Reshaping a nanobody against a Mucilaginibacter gamma-glutamylcyclotransferase

The target is a gamma-glutamylcyclotransferase from Mucilaginibacter: MEITNRFLFVYGTLLQPGNEFADYLNKHCKFINKGKVNGRLYDIGEYPGAVINNAEALFIHGGIFMMDEPEVILNIIDDYEGIGEAYDHPQEYTRELVNILTVNGAENCWMYLYNLPVSTYRQIISGDYMLYLNNAAK

The starting nanobody is: QVQLVESGGGLVQAGGSLRLSCAASGISSAPKSMAWYRQDPGKQRALVARILPGGNTKYDDSVKGRFTISRDNAKNTVHLQMNSLKPEDTAVYYCNARLWGMIEGYWGQGTQVTVSS

The site combines aromatic target residues (F21, Y24, Y47, Y80, Y87) with acidic ones (E20, E46, D79, E81, D88). The nanobody's CDR1 meets target Y80 and E81, CDR2 faces target D79 and the loop around D88, and CDR3 reaches target Y47, Y80 and the helix carrying E20 and F21.

All structures here are computed, and each change is judged by how a model rates the predicted interface, with nothing measured. Each candidate makes replacements in the template, the best nanobody so far. Numbering runs sequentially along each chain, without an antibody scheme.

1. What do M102E and I103L do in CDR3? M102 only grazes the target, while I103 rests against target E20, F21 and Y24 and hydrogen-bonds to E20 through its backbone. The prediction is essentially unchanged, and the template stays. The candidate cannot be placed reliably, so its contacts offer no explanation.

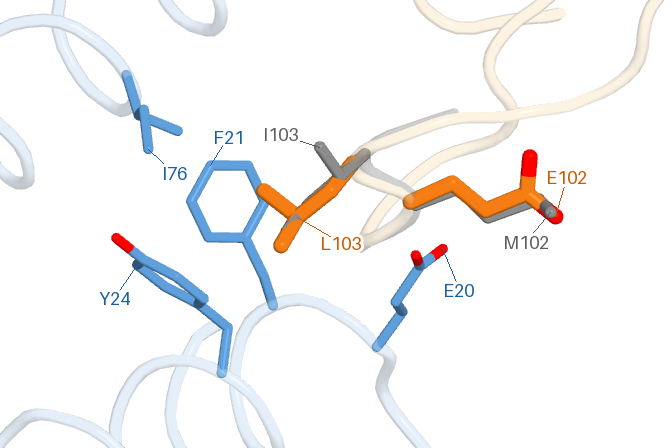
I103L and M102E beside target E20, F21 and Y24, with old side chains gray, new ones orange and target residues blue. Each close-up shows one of several predicted models, with close polar atoms joined by dashes; the discussion ignores those that don't recur across predictions.

2. How about K32W with E104M? K32 lies against target Y80 and forms a salt bridge with E81, whereas E104 just brushes target E20. Predicted affinity is lower, and the pose is uncertain. Losing the charge pair is a plausible cause, though the replacements are not separated.

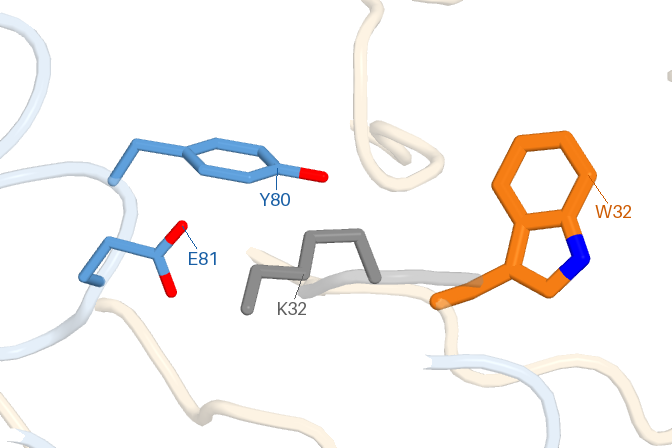
K32W beside target Y80 and E81.

3. What happens with G101Y? This CDR3 glycine uses its backbone to hydrogen-bond with target Y80 and the backbone of E20 and F21. The candidate comes out behind in the prediction. Its placement is unclear, but such a close backbone approach probably leaves little room for a ring.

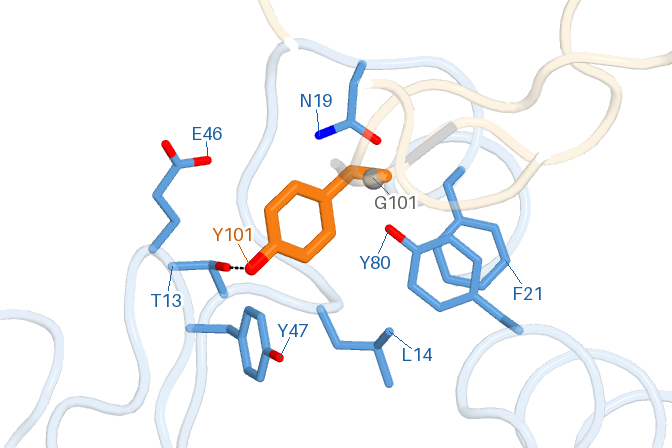
G101Y among target N19, F21, Y47 and Y80.

4. What follows from N56Y and K58L in CDR2? N56 hydrogen-bonds to the backbone of target D88, and K58 pairs with target D79 while lying along A86 and Y87. Predicted affinity drops, with no dependable pose. Leucine cannot form the salt bridge and tyrosine is much bulkier than asparagine, so either could contribute.

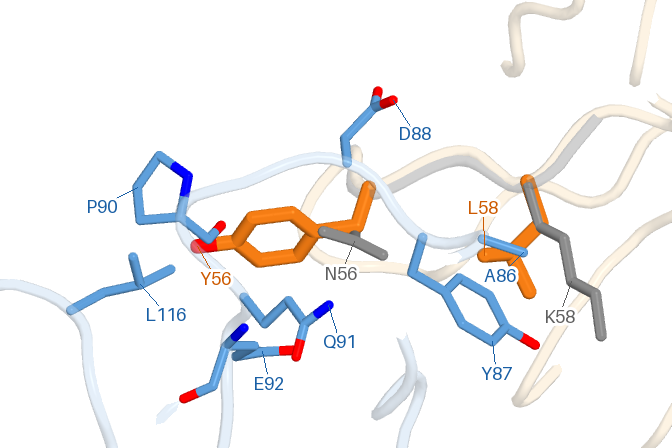
N56Y and K58L, overlaid on the template's pose, near target A86, Y87 and D88.

5. How does L52D fare? The CDR2 leucine sits against the ring of target Y87. This candidate falls behind in the prediction, and its contacts are unresolved. Aspartate likely gives up nonpolar contact while bringing negative charge to an already acidic surface.

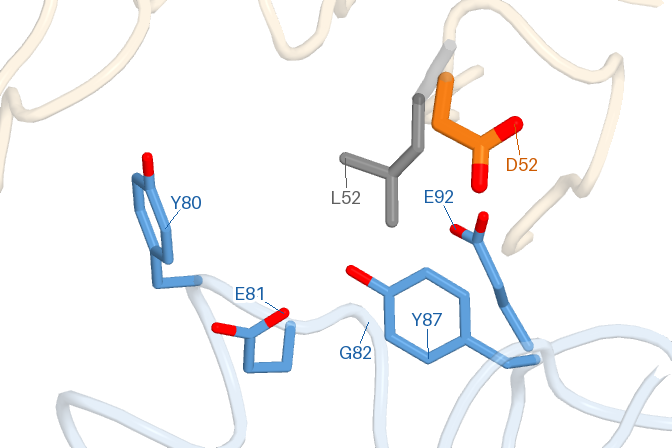
L52D near target E81, G82, Y87 and E92.

6. What does K32F do alone? It exchanges the lysine touching target Y80 and E81 for a neutral ring. Computed affinity is lower. No trustworthy pose emerges, but this single replacement suggests that a ring near target Y80 cannot make up for the salt bridge to E81.

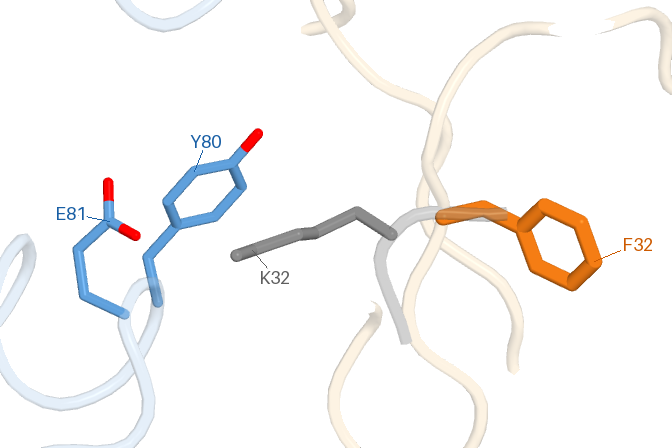
K32F, overlaid on the template's pose, beside target Y80 and E81.

7. What about S29F together with I103P? S29 in CDR1 skims target E46, and I103 supplies both packing and a backbone hydrogen bond at the target's E20 helix. The pair trails the template in the prediction, without a clear pose. Proline lacks a backbone NH and restricts the loop, which may matter, although S29F could share the responsibility.

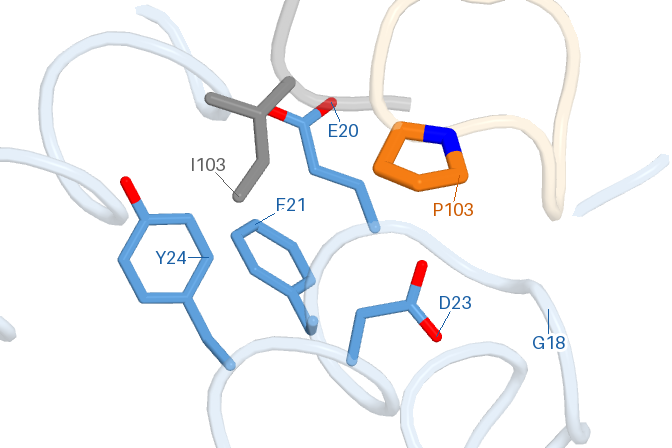
I103P beside target E20, F21 and Y24.

8. How does W100F affect CDR3? The tryptophan leans on target E46 and Y47. Predicted affinity is higher, and this candidate becomes the template. F100 keeps the contact with target Y47 but no longer packs against E46, so the smaller ring may simply fit more comfortably.

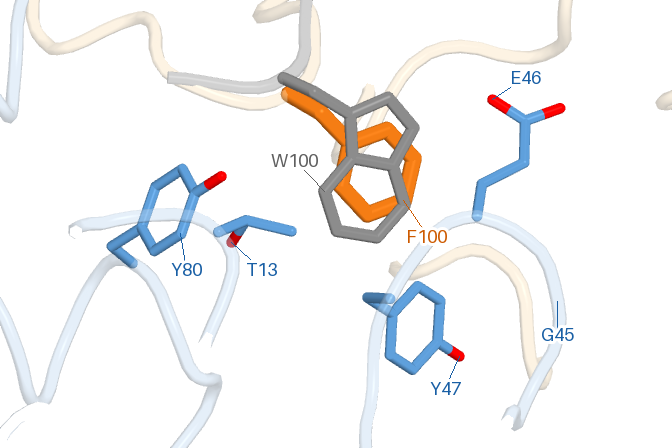
W100F among target T13, E46, Y47 and Y80.

9. What does T57H change? T57 in CDR2 hydrogen-bonds to target D88 through both backbone and side chain. The prediction stays about level, so threonine remains. H57 touches and hydrogen-bonds to target D88, perhaps offsetting the backbone pairing it loses.

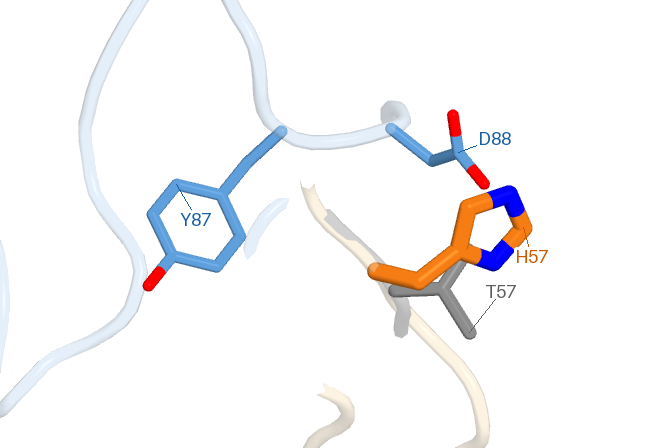
T57H beside target Y87 and D88.

10. And N56A, next door? In this template, N56 hydrogen-bonds to the backbone of target D88 and P90. Predicted affinity hardly moves, and the replacement is not kept. A56 only brushes target D88, suggesting that the asparagine's bonds bring little net benefit here.

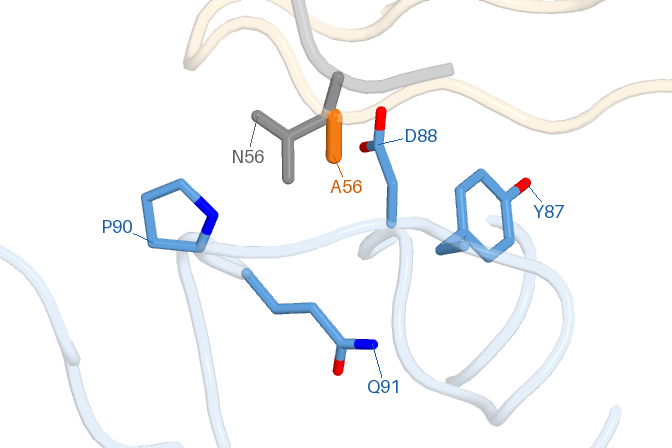
N56A near target D88, P90 and Q91.

11. What comes of pairing L52I with I103V? L52 contacts target Y87, and I103 covers target E20, F21 and Y24. Predicted affinity is far lower, and the candidate has no reliable placement. Both replacements look conservative, but moving a branch at 52 and shortening the side chain at 103 could each disturb close packing.

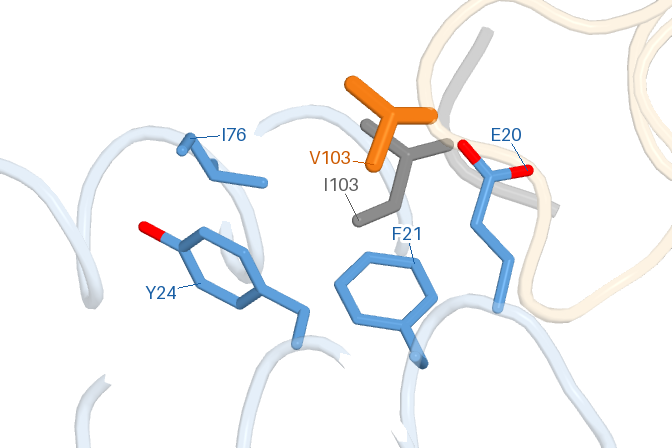
I103V, overlaid on the template's pose, near target E20, F21 and Y24.

12. Where do K32F and F100H lead? K32 holds the salt bridge to target E81, and F100 rests on target Y47. The candidate comes out far behind in the prediction, with its pose in doubt. K32F was already unfavorable alone, and the more polar histidine may add to the cost.

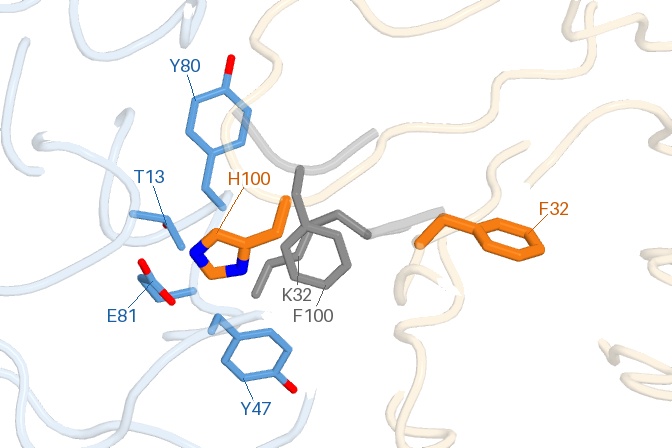
F100H and K32F with target T13, Y47, Y80 and E81.

13. What is the effect of T57Y with I103M? T57 bonds to target D88, while I103 lies against target E20, F21 and Y24. The pair comes out ahead in the prediction and is carried forward. Y57 keeps the backbone bonds and packs against target D88, and M103 retains isoleucine's partners, though nanobody R98 stops packing against target Y80. The broader ring or the flexible methionine may improve the fit, but neither is tested alone.

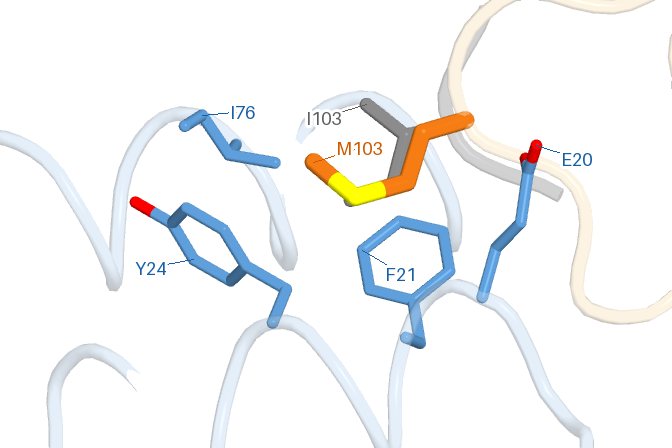
I103M beside target E20, F21, Y24 and I76.

14. How do Y57F and F100S compare with this template? Y57 sits on target D88, and F100 on target Y47. Predicted affinity is about the same, and the template stands. F57 preserves backbone pairing and packing with target D88, while S100 merely grazes target T13, E46 and Y80. Neither the hydroxyl at 57 nor the ring at 100 seems essential, unless opposing effects cancel.

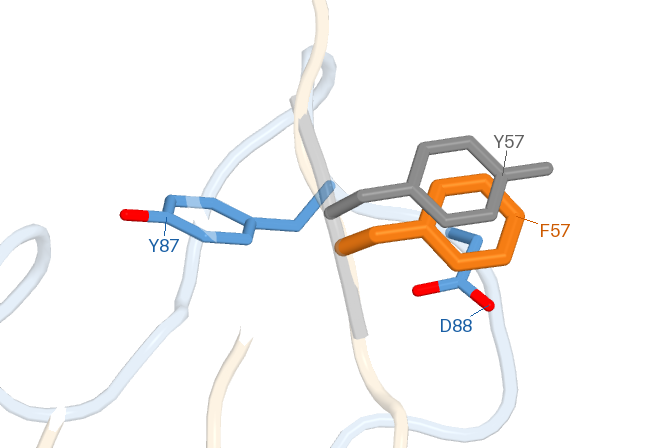
Y57F beside target Y87 and D88.

15. What if K58I joins F100Y? K58 bridges to target D79 and lines A86 and Y87, while F100 contacts target Y47. Modelled affinity falls sharply, and the new contacts cannot be assigned. As in candidate 4, losing the lysine is a reasonable suspect, but the added hydroxyl at 100 cannot be excluded.

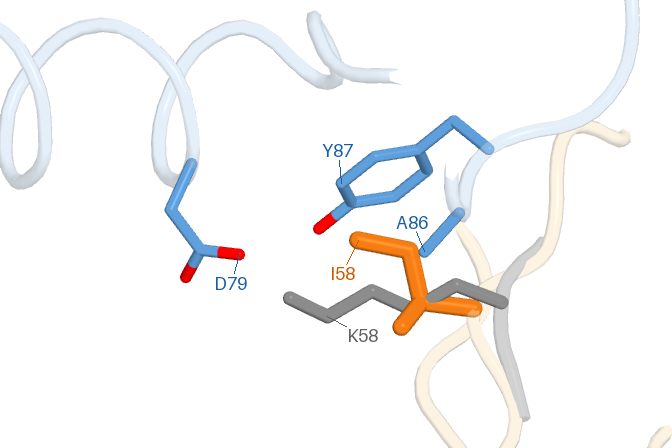
K58I, overlaid on the template's pose, near target D79, A86 and Y87.

16. What does L52I do by itself? The leucine still rests against target Y87. Predicted affinity is lower. I52 touches target G82 instead, and hydrogen bonds to target D88 rearrange: nanobody N56 loses one, and Y57 trades a backbone bond for a side-chain bond. Since the two residues are isomers, shape probably matters here as well as hydrophobicity.

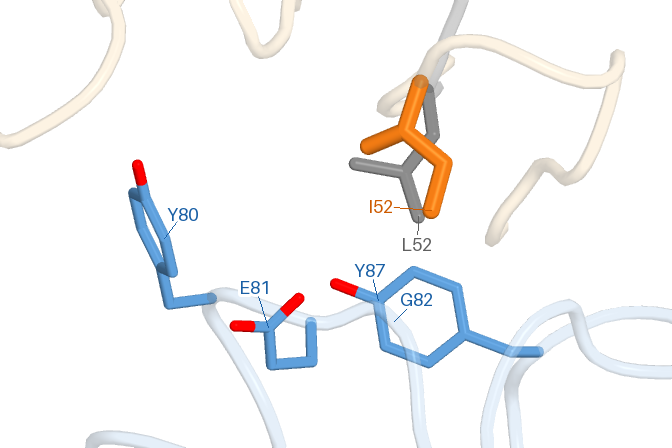
L52I near target Y80, E81, G82 and Y87.

17. What do R50K and P53V bring to CDR2? R50 forms a salt bridge with target D79, and P53 has no consistent target contact. The candidate comes out far ahead in the prediction and becomes the template. K50 keeps the bridge, and V53 reaches target Y47. Nanobody N56 gains a hydrogen bond to the backbone of target E92, the backbone of nanobody E104 gains one to target E20, and nanobody R98 loses its bridge to target D79. New packing, a loop freed from proline or a better-fitting lysine could each contribute.

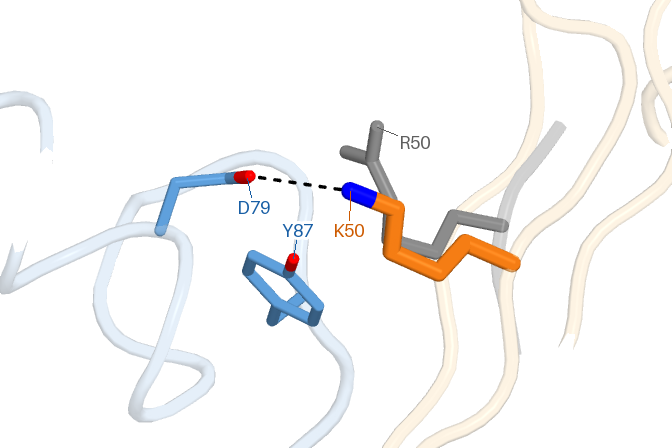
R50K beside target D79 and Y87.

Candidate 17 is the best overall, carrying R50K, P53V, T57Y, W100F and I103M. Its predicted affinity is far higher than the starting nanobody's, although confidence in the modelled interface is only moderate. Its sequence is: QVQLVESGGGLVQAGGSLRLSCAASGISSAPKSMAWYRQDPGKQRALVAKILVGGNYKYDDSVKGRFTISRDNAKNTVHLQMNSLKPEDTAVYYCNARLFGMMEGYWGQGTQVTVSS

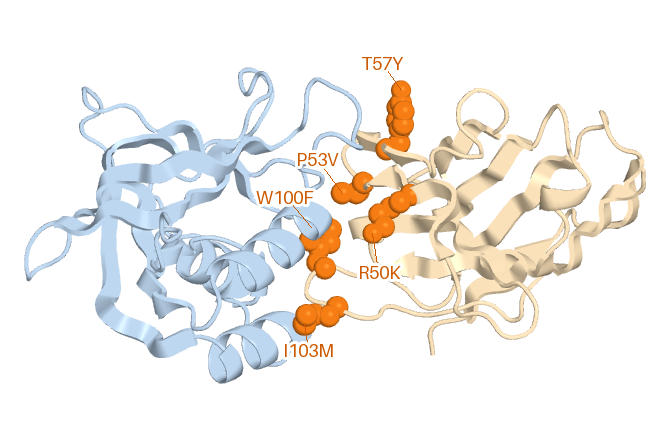
The final complex, with the target pale blue, the nanobody pale orange and side chains that differ from the start as orange spheres.

Against this target, the predictions favor positive charge facing the acidic helix, with nanobody K32 at target E81, and K50 and K58 at target D79. They also favor well-shaped nonpolar side chains on the target's aromatics: leucine at 52 against Y87, valine at 53 and phenylalanine at 100 against Y47, and methionine at 103 against F21 and Y24. Support for the choices at 50, 53, 58 and 103 comes only from paired replacements.

Backbone hydrogen bonds complete the interface, from glycine at 101 to target E20 and F21, and from tyrosine at 57 to target D88. Nanobody positions 56, 57 and 100 appear to allow some variety. The predictions argue against trading K32 or K58 for hydrophobic residues, putting an acid or a beta-branched side chain at 52, adding bulk at 101 and, less certainly, placing proline or valine at 103.